Side-chain mutations in a minibinder modelled against a Listeria pentapeptide repeat protein

The starting design was a 63-residue minibinder with the sequence MERRFRVLARAEDGEEIFFNVTVIKDGPIDEEPFRSDAEEIIRIQILMMGKEAKSFEFFEVLD

Its target was a pentapeptide repeat-containing protein from Listeria monocytogenes, modelled as MSNANLSNANLSNANLSIANLSIADLSNANLSITDLSNANLYNANLRGTDLSDANLNWVNWQHVEGLTVICVQVDTTRKNNQITYIKELDIWITGCFQGTLDELKASVEQTH

Predicted starting complex, target first:
């Protein structure tokens, strides 16, 4: 699936866990309710893509197009404690958690 | 476009914690809009350590 042309594809409710979608053209694709956990989206084109309710845990977002992604990683010897924010979806991702900022804060308060 | 920053966060207890921030966006990436988002993310990560952030310094990584 690397370098695939999936522009305008309807992949709603698909299981694409661990899929290699690097360099894929997913522009205007319907990926709603898709399992994309552990997928590789390196340099994929996601302009206009519908990702509502998709599972996005542990996705590789490097160099994606069409989304604003902020990835913050602690620079220590500890394991990867990384939070990824995807602005267009208003979704915050850390490890196996995915949700809104309020849900993330509630999760942190419970375990802190 | 991609910009990368190394951020020094100082906790209320004086501990210095470094973070690597990567911003990916179509088009130009102006520092001010993403900085507040990055600081909020870092505050959450420091809170997960049981600490409270006091200050932040951003240093851009230019390769």
């Amino acid at each position: 699936m690397s370098n695939a042309n999936l522009s305008n594809a309807n992949l709603s409710n698909a299981n694409l866990s661990i899929a290699n979608l690097s360099i894929a053209d997913l522009s205007n694709a319907n990926l709603s309710i898709t399992d994309l956990s552990n997928a590789n989206l390196y340099n994929a084109n996601l302009r206009g893509t519908d990702l509502s309710d998709a599972n996005l845990n542990w996705v590789n977002w490097q160099h994606v197009e069409g989304l604003t992604v902020i990835c913050v990683q602690v620079d220590t010897t500890r394991k990867n404690n990384q939070i990824t924010y995807i602005k267009e979806l208003d979704i915050w991702i850390t490890g196996c958690f995915q949700g809104t900022l309020d849900e993330l804060k509630a999760s942190v308060e419970q375990t802190h | 476009m991609e910009r990368r920053f190394r951020v020094l966060a100082r906790a209320e207890d004086g501990e210095e914690i470094f973070f690597n921030v990567t911003v990916i966006k179509d088009g130009p990436i102006d520092e001010e809009p993403f900085r507040s988002d990055a600081e909020e993310i870092i505050r959450i990560q420091i809170l997960m350590m049981g600490k409270e952030a006091k200050s932040f310094e951003f240093f851009e990584v230019l390769d």

The binder's second strand paired with the target strand running from Val69 to Val74, while its first helix lay across target Ile70, Val72, Ile83, Trp92, Leu101 and Leu104. Salt bridges joined binder Arg6, Asp26, Asp37 and Glu40 to target Asp75, Arg47, Lys87 and Lys105, respectively. Every structure and binding outcome described here is a prediction from a modelled interface, not a measurement. Each mutant was compared with the parent sequence, the best design up to that point. Residues belong to the binder unless assigned to the target.

1. The first mutant had glutamine in place of Ile24, a strand residue against target Gln62, His63 and Val69, and leucine in place of helical Gln45, which had hydrogen-bonded to the target backbone at Val72 and Asn81. The pair was predicted to favor binding and became the parent sequence. Gln24 hydrogen-bonded to the target backbone at Trp61 and His63, while Leu45 settled among target Val72, Val74, Asn81, Gln82 and Ile83. Either the added polar bonds or the wider nonpolar contact could have helped.

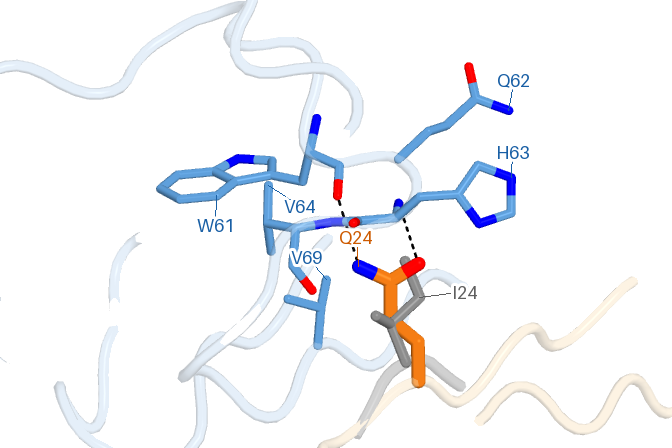
Glutamine in place of Ile24 beside target Trp61, His63 and Val69, with the old side chain gray, the new one orange and target residues blue. These views use one predicted model apiece and draw its polar contacts as dashes; the discussion ignores those that don't recur across predictions.

2. Tryptophan stood in place of Gln24, glutamine in place of Asp26, the loop partner of target Arg47, and methionine in place of Phe34, which grazed target Ile70. Under these mutations, predicted affinity held steady. Trp24 spread from target Trp61 to Cys71, perhaps offsetting the loss of the Gln24 side-chain hydrogen bonds and the Asp26 salt bridge.

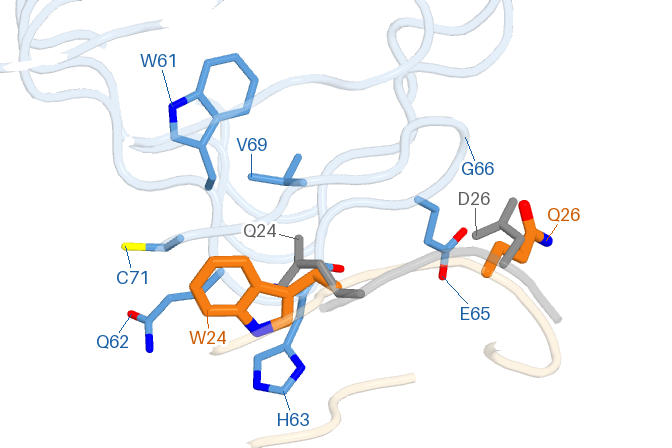
Tryptophan in place of Gln24 and glutamine in place of Asp26, near target Trp61, His63, Glu65 and Val69.

3. This mutant carried glutamine in place of Glu2 and leucine in place of Phe34, which had only brushed target His63 and Ile70, respectively. With both made, modelled binding was comparable. Gln2 remained peripheral and Leu34 had no lasting contact. The Glu40 salt bridge also disappeared, at no evident cost.

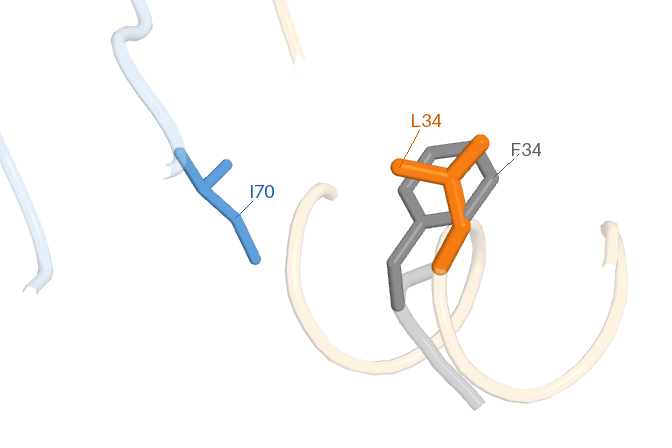
Leucine in place of Phe34, near target Ile70.

4. Isoleucine in place of the hydrogen-bonding Gln24 was combined with lysine in place of Leu47 and leucine in place of Met48, both helical neighbours of target Val108. The mutant gave a predicted loss of affinity. Ile24 traded side-chain hydrogen bonds for packing, and both helix positions kept their contacts. A charge beside the nonpolar target Val108 may have been unwelcome, but no mutation was isolated.

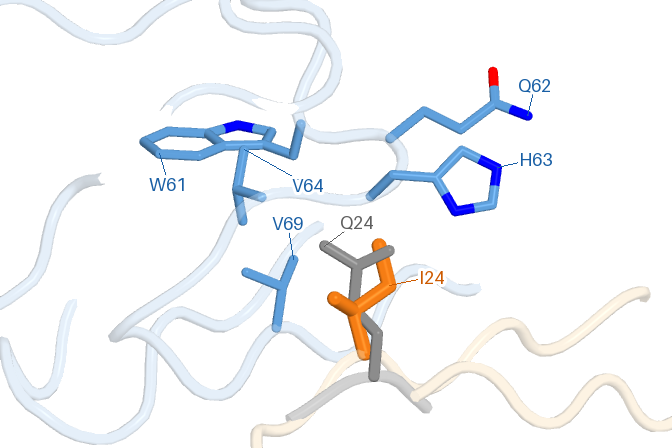
Isoleucine in place of Gln24, beside target Gln62, His63, Val64 and Val69.

5. Tyrosine stood in place of Val21, which touched target Val72, histidine in place of the salt-bridging Asp26, and phenylalanine in place of Ile44, which rested on target Ile83 and Leu104. The binder was predicted to be far inferior to the parent sequence. His26 still hydrogen-bonded to target Arg47 and both aromatic rings gained neighbours, but Ile41 lost target Ile70 and Leu45 lost target Val72. The rings may have wedged the helix away.

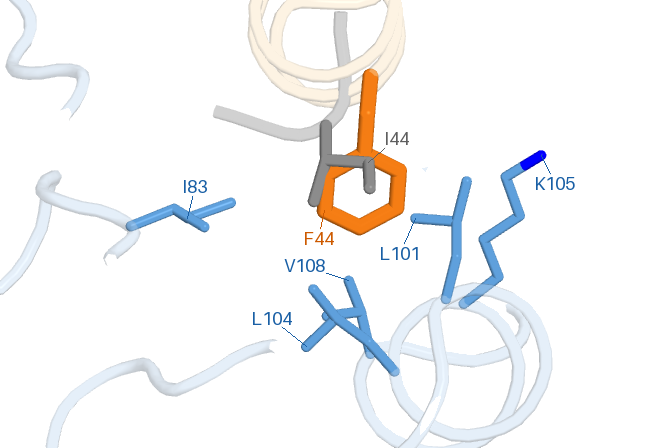
Phenylalanine in place of Ile44, among target Ile83, Leu104, Lys105 and Val108.

6. The mutations were isoleucine in place of Gln24, asparagine in place of Asp26 and leucine in place of Ile44, affecting contacts with target His63, Arg47 and Leu104, respectively. Computed binding was worse. Leu44 additionally reached target Val108, but this apparently did not repay the polar bonds lost at positions 24 and 26.

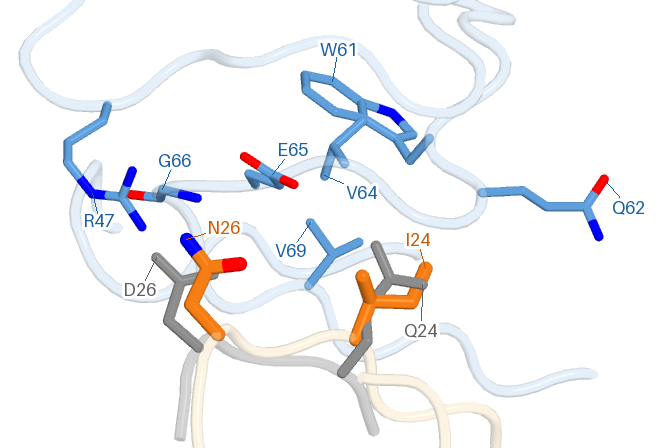
Isoleucine in place of Gln24 and asparagine in place of Asp26, near target Arg47, Glu65, Gly66 and Val69.

7. Tryptophan in place of Phe19, which covered target Val72 and Val74, came with lysine in place of Asp26 and isoleucine in place of Glu40, which met target Trp92, Leu101 and Lys105. The set was predicted to disfavor binding strongly. Trp19 retained both valines, but Ile40 lost steady contact. Lys26 brought a positive charge near target Arg47, where repulsion plausibly replaced attraction.

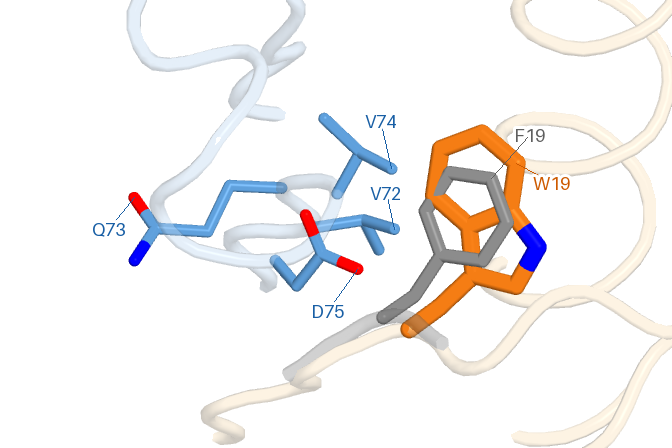
Tryptophan in place of Phe19, beside target Val72 and Val74.

8. Threonine stood in place of Val21, on target Val72, glutamate in place of Asp37, paired with target Lys87, and valine in place of Ile44, on target Ile83 and Leu104. Predicted affinity stayed level. All of those contacts survived, probably because each mutation preserved either branching or charge.

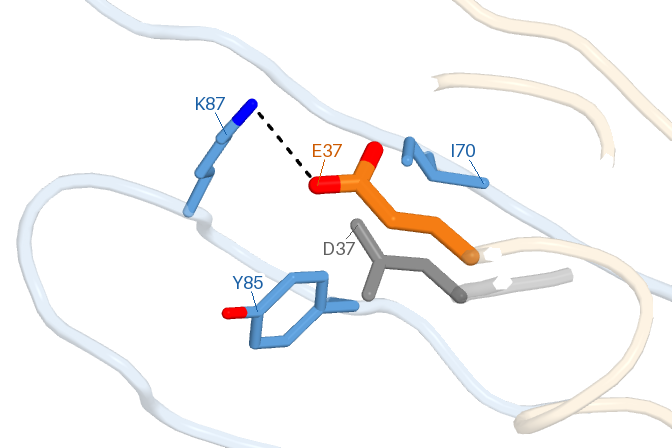
Glutamate in place of Asp37, near target Ile70, Tyr85 and Lys87.

9. This mutant had glutamine in place of Met48, which touched target Val108 and His112, and histidine in place of Phe59, which lay away from the interface. Binding was expected to be comparable. Gln48 reproduced the methionine's contacts, suggesting that this end of the helix tolerated an unbranched polar side chain.

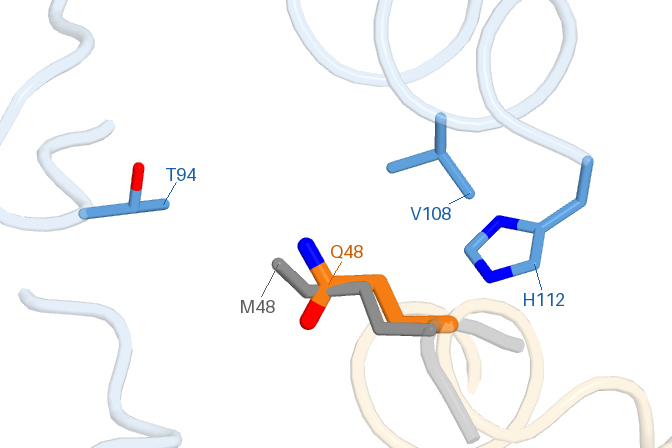
Glutamine in place of Met48, near target Val108 and His112.

10. Aspartate in place of the peripheral Glu2 accompanied isoleucine in place of Asp26 and glutamine in place of Glu40, the partners of target Arg47 and Lys105. A large loss of affinity was predicted. The pose shifted: Ile26 occupied the site formerly held by residue 24, and the strand pairing slid by two residues. A nonpolar residue at 26 may have encouraged this slippage, which also broke the Arg6 salt bridge.

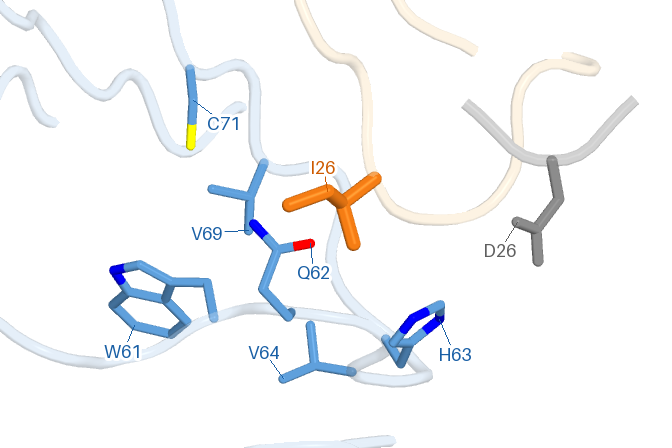
Isoleucine in place of Asp26 near target Trp61, His63 and Val69, with the old binder laid onto the new pose.

11. Histidine stood in place of Gln24, bonded to target Trp61 and His63, and leucine in place of Met48, beside target Val108 and His112. In the model, the binder was inferior to the parent sequence. His24 lost the side-chain hydrogen bonds without gaining broad packing, and Leu48 lost a backbone bond to target His112. Either could have been responsible.

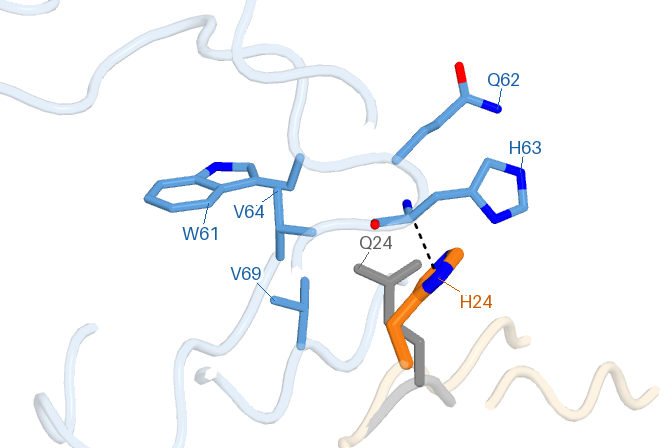
Histidine in place of Gln24, beside target His63 and Val69.

12. The pairing strand received histidine in place of Phe19 and asparagine in place of Val21, both on target Val72, and lysine in place of Gln24, beside target His63. Predicted binding was much worse. No reliable pose emerged, so contacts could not explain the result, although removing nonpolar cover from the target strand was a plausible cause.

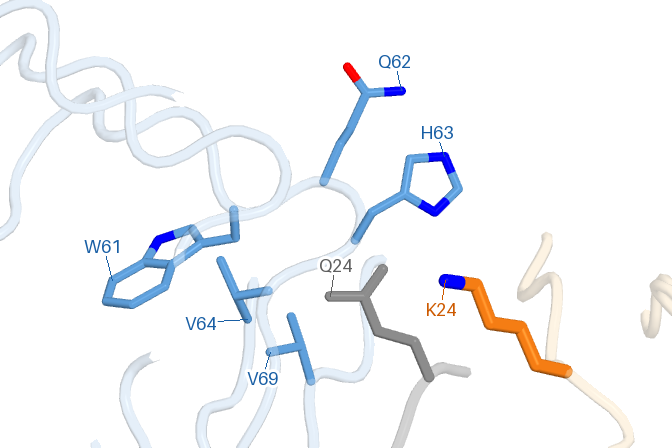
Lysine in place of Gln24 near target Trp61, His63 and Val69, with the mutant laid onto the earlier pose.

13. Glutamine in place of Glu2, at the edge of target His63, joined glycine in place of Val21, on target Val72, and isoleucine in place of the hydrogen-bonding Gln24. The combination was predicted to favor binding and became the parent sequence. Gln2 hydrogen-bonded to the backbone of target His63, and Ile24 packed broadly beside it. Phe5 now reached target Ile70 and Val72, possibly through space vacated by the valine. Since Ile24 had appeared in two poorer mutants, its value seemed to depend on context.

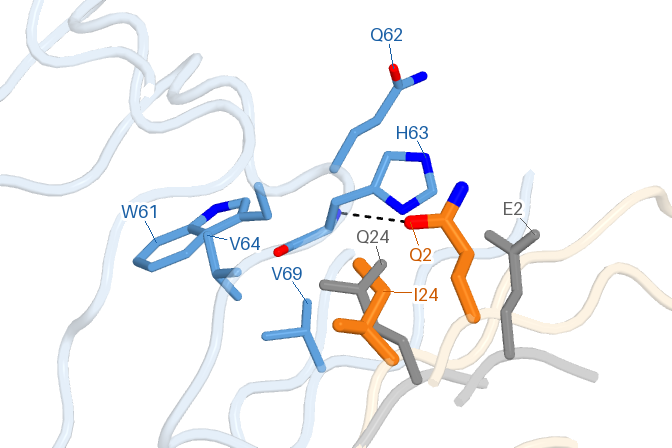
Isoleucine in place of Gln24 and glutamine in place of Glu2, near target Trp61, His63, Val64 and Val69.

14. Tryptophan stood in place of Phe18, backbone-bonded to target Asp75, isoleucine in place of Val23, on target Ile70, and methionine in place of Ile44, among target Ile83, Trp92, Leu101 and Leu104. Predicted affinity went up, and this mutant became the parent sequence. Trp18 added packing on target Asp75, Ile23 kept its partner, and Met44 exchanged target Ile83 for Lys105. Larger side chains may have filled the interface better, even though the Glu40 salt bridge was lost.

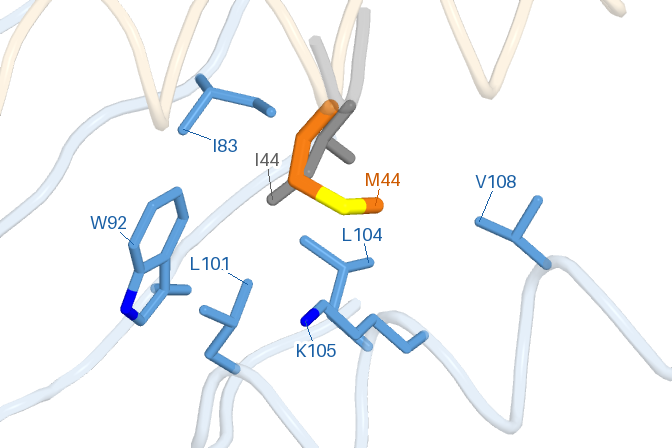
Methionine in place of Ile44, among target Trp92, Leu101, Leu104 and Lys105.

15. Methionine in place of Phe19, over target Val72 and Val74, was paired with leucine in place of Ile41, central among target Ile70, Val72, Ile83, Tyr85 and Trp92. Binding was expected to be much poorer. Both positions kept their partners and gained others, so the contacts explained little. Phe5 did lose target Ile70, hinting at a disturbed fit.

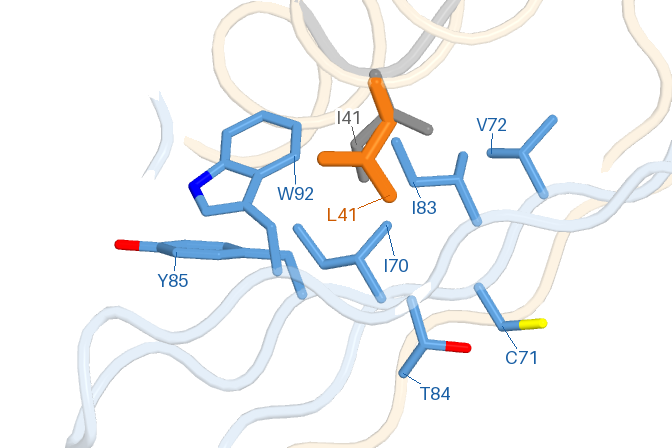
Leucine in place of Ile41, among target Ile70, Val72, Ile83, Tyr85 and Trp92.

16. Asparagine stood in place of Gly21, close to target Val72, arginine in place of Lys25, on target Thr68, and glutamate in place of the salt-bridging Asp26. The predicted loss of affinity was large. Glu26 kept the bridge and Arg25 loosened its contact, while Asn21 met target Val72 and Phe5 lost both its target partners. Refilling position 21 may have displaced the phenylalanine.

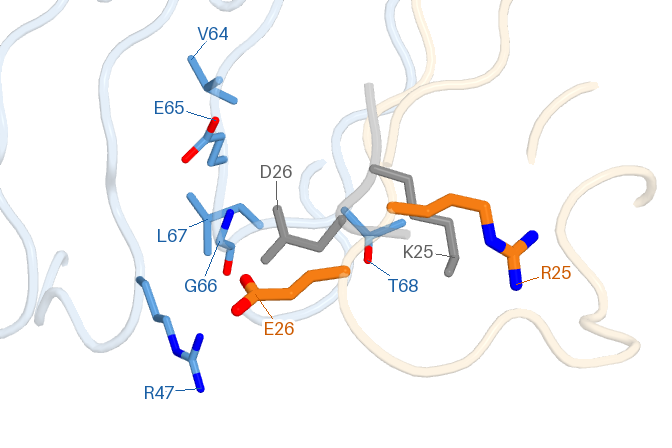
Glutamate in place of Asp26 and arginine in place of Lys25, near target Arg47, Gly66 and Thr68.

17. The helix received valine in place of Ile41, phenylalanine in place of Met44 and lysine in place of Leu45, which together covered target Val72, Ile83, Trp92 and Leu104. The binder was computed to be far inferior to the parent sequence. Val41 and Phe44 kept their partners, but Lys45 lost target Val72 and Gln82, and Phe5 lost target Ile70. A charge in this nonpolar patch, or a rigid ring at 44, probably fitted poorly.

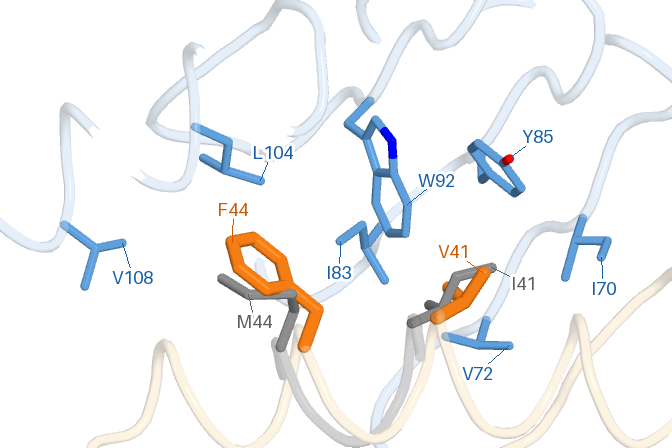
Phenylalanine in place of Met44 and valine in place of Ile41, near target Ile70, Ile83, Trp92 and Leu104.

The best design was mutant 14, with a confidently modelled interface and far better predicted binding than the start. It retained Gln2, Trp18, Gly21, Ile23, Met44 and Leu45, with position 24 back at isoleucine, giving the sequence MQRRFRVLARAEDGEEIWFNGTIIKDGPIDEEPFRSDAEEIIRMLILMMGKEAKSFEFFEVLD

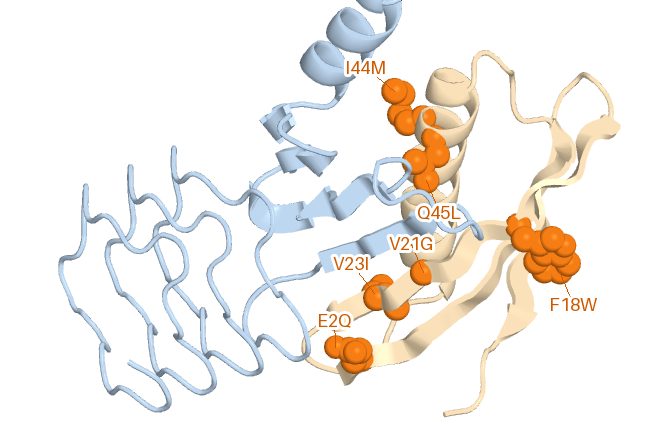
The final complex, with the target pale blue, the binder pale orange and side chains differing from the start as orange spheres.

The predictions favored a binder that paired its strand along target Val69 to Asp75 and covered the adjoining nonpolar surface, although no mutation was tested alone. On the strand, they favored phenylalanine at 19, an isoleucine at 24 supported by Gln2, and glycine at 21, apparently making room for Phe5. On the helix, they favored isoleucine at 41, flexible methionine at 44 and leucine at 45. At the rim, they favored aspartate at 26 facing target Arg47, an acid at 37 facing target Lys87, and glutamate at 40, though its salt bridge was dispensable. Positions 34 and 59 appeared tolerant. The features to avoid, each seen only in mutants with poorer predicted binding, were tyrosine or asparagine at 21, phenylalanine at 44, lysine at 45, lysine or isoleucine at 26, and any replacement tried at 19, 40 or 41.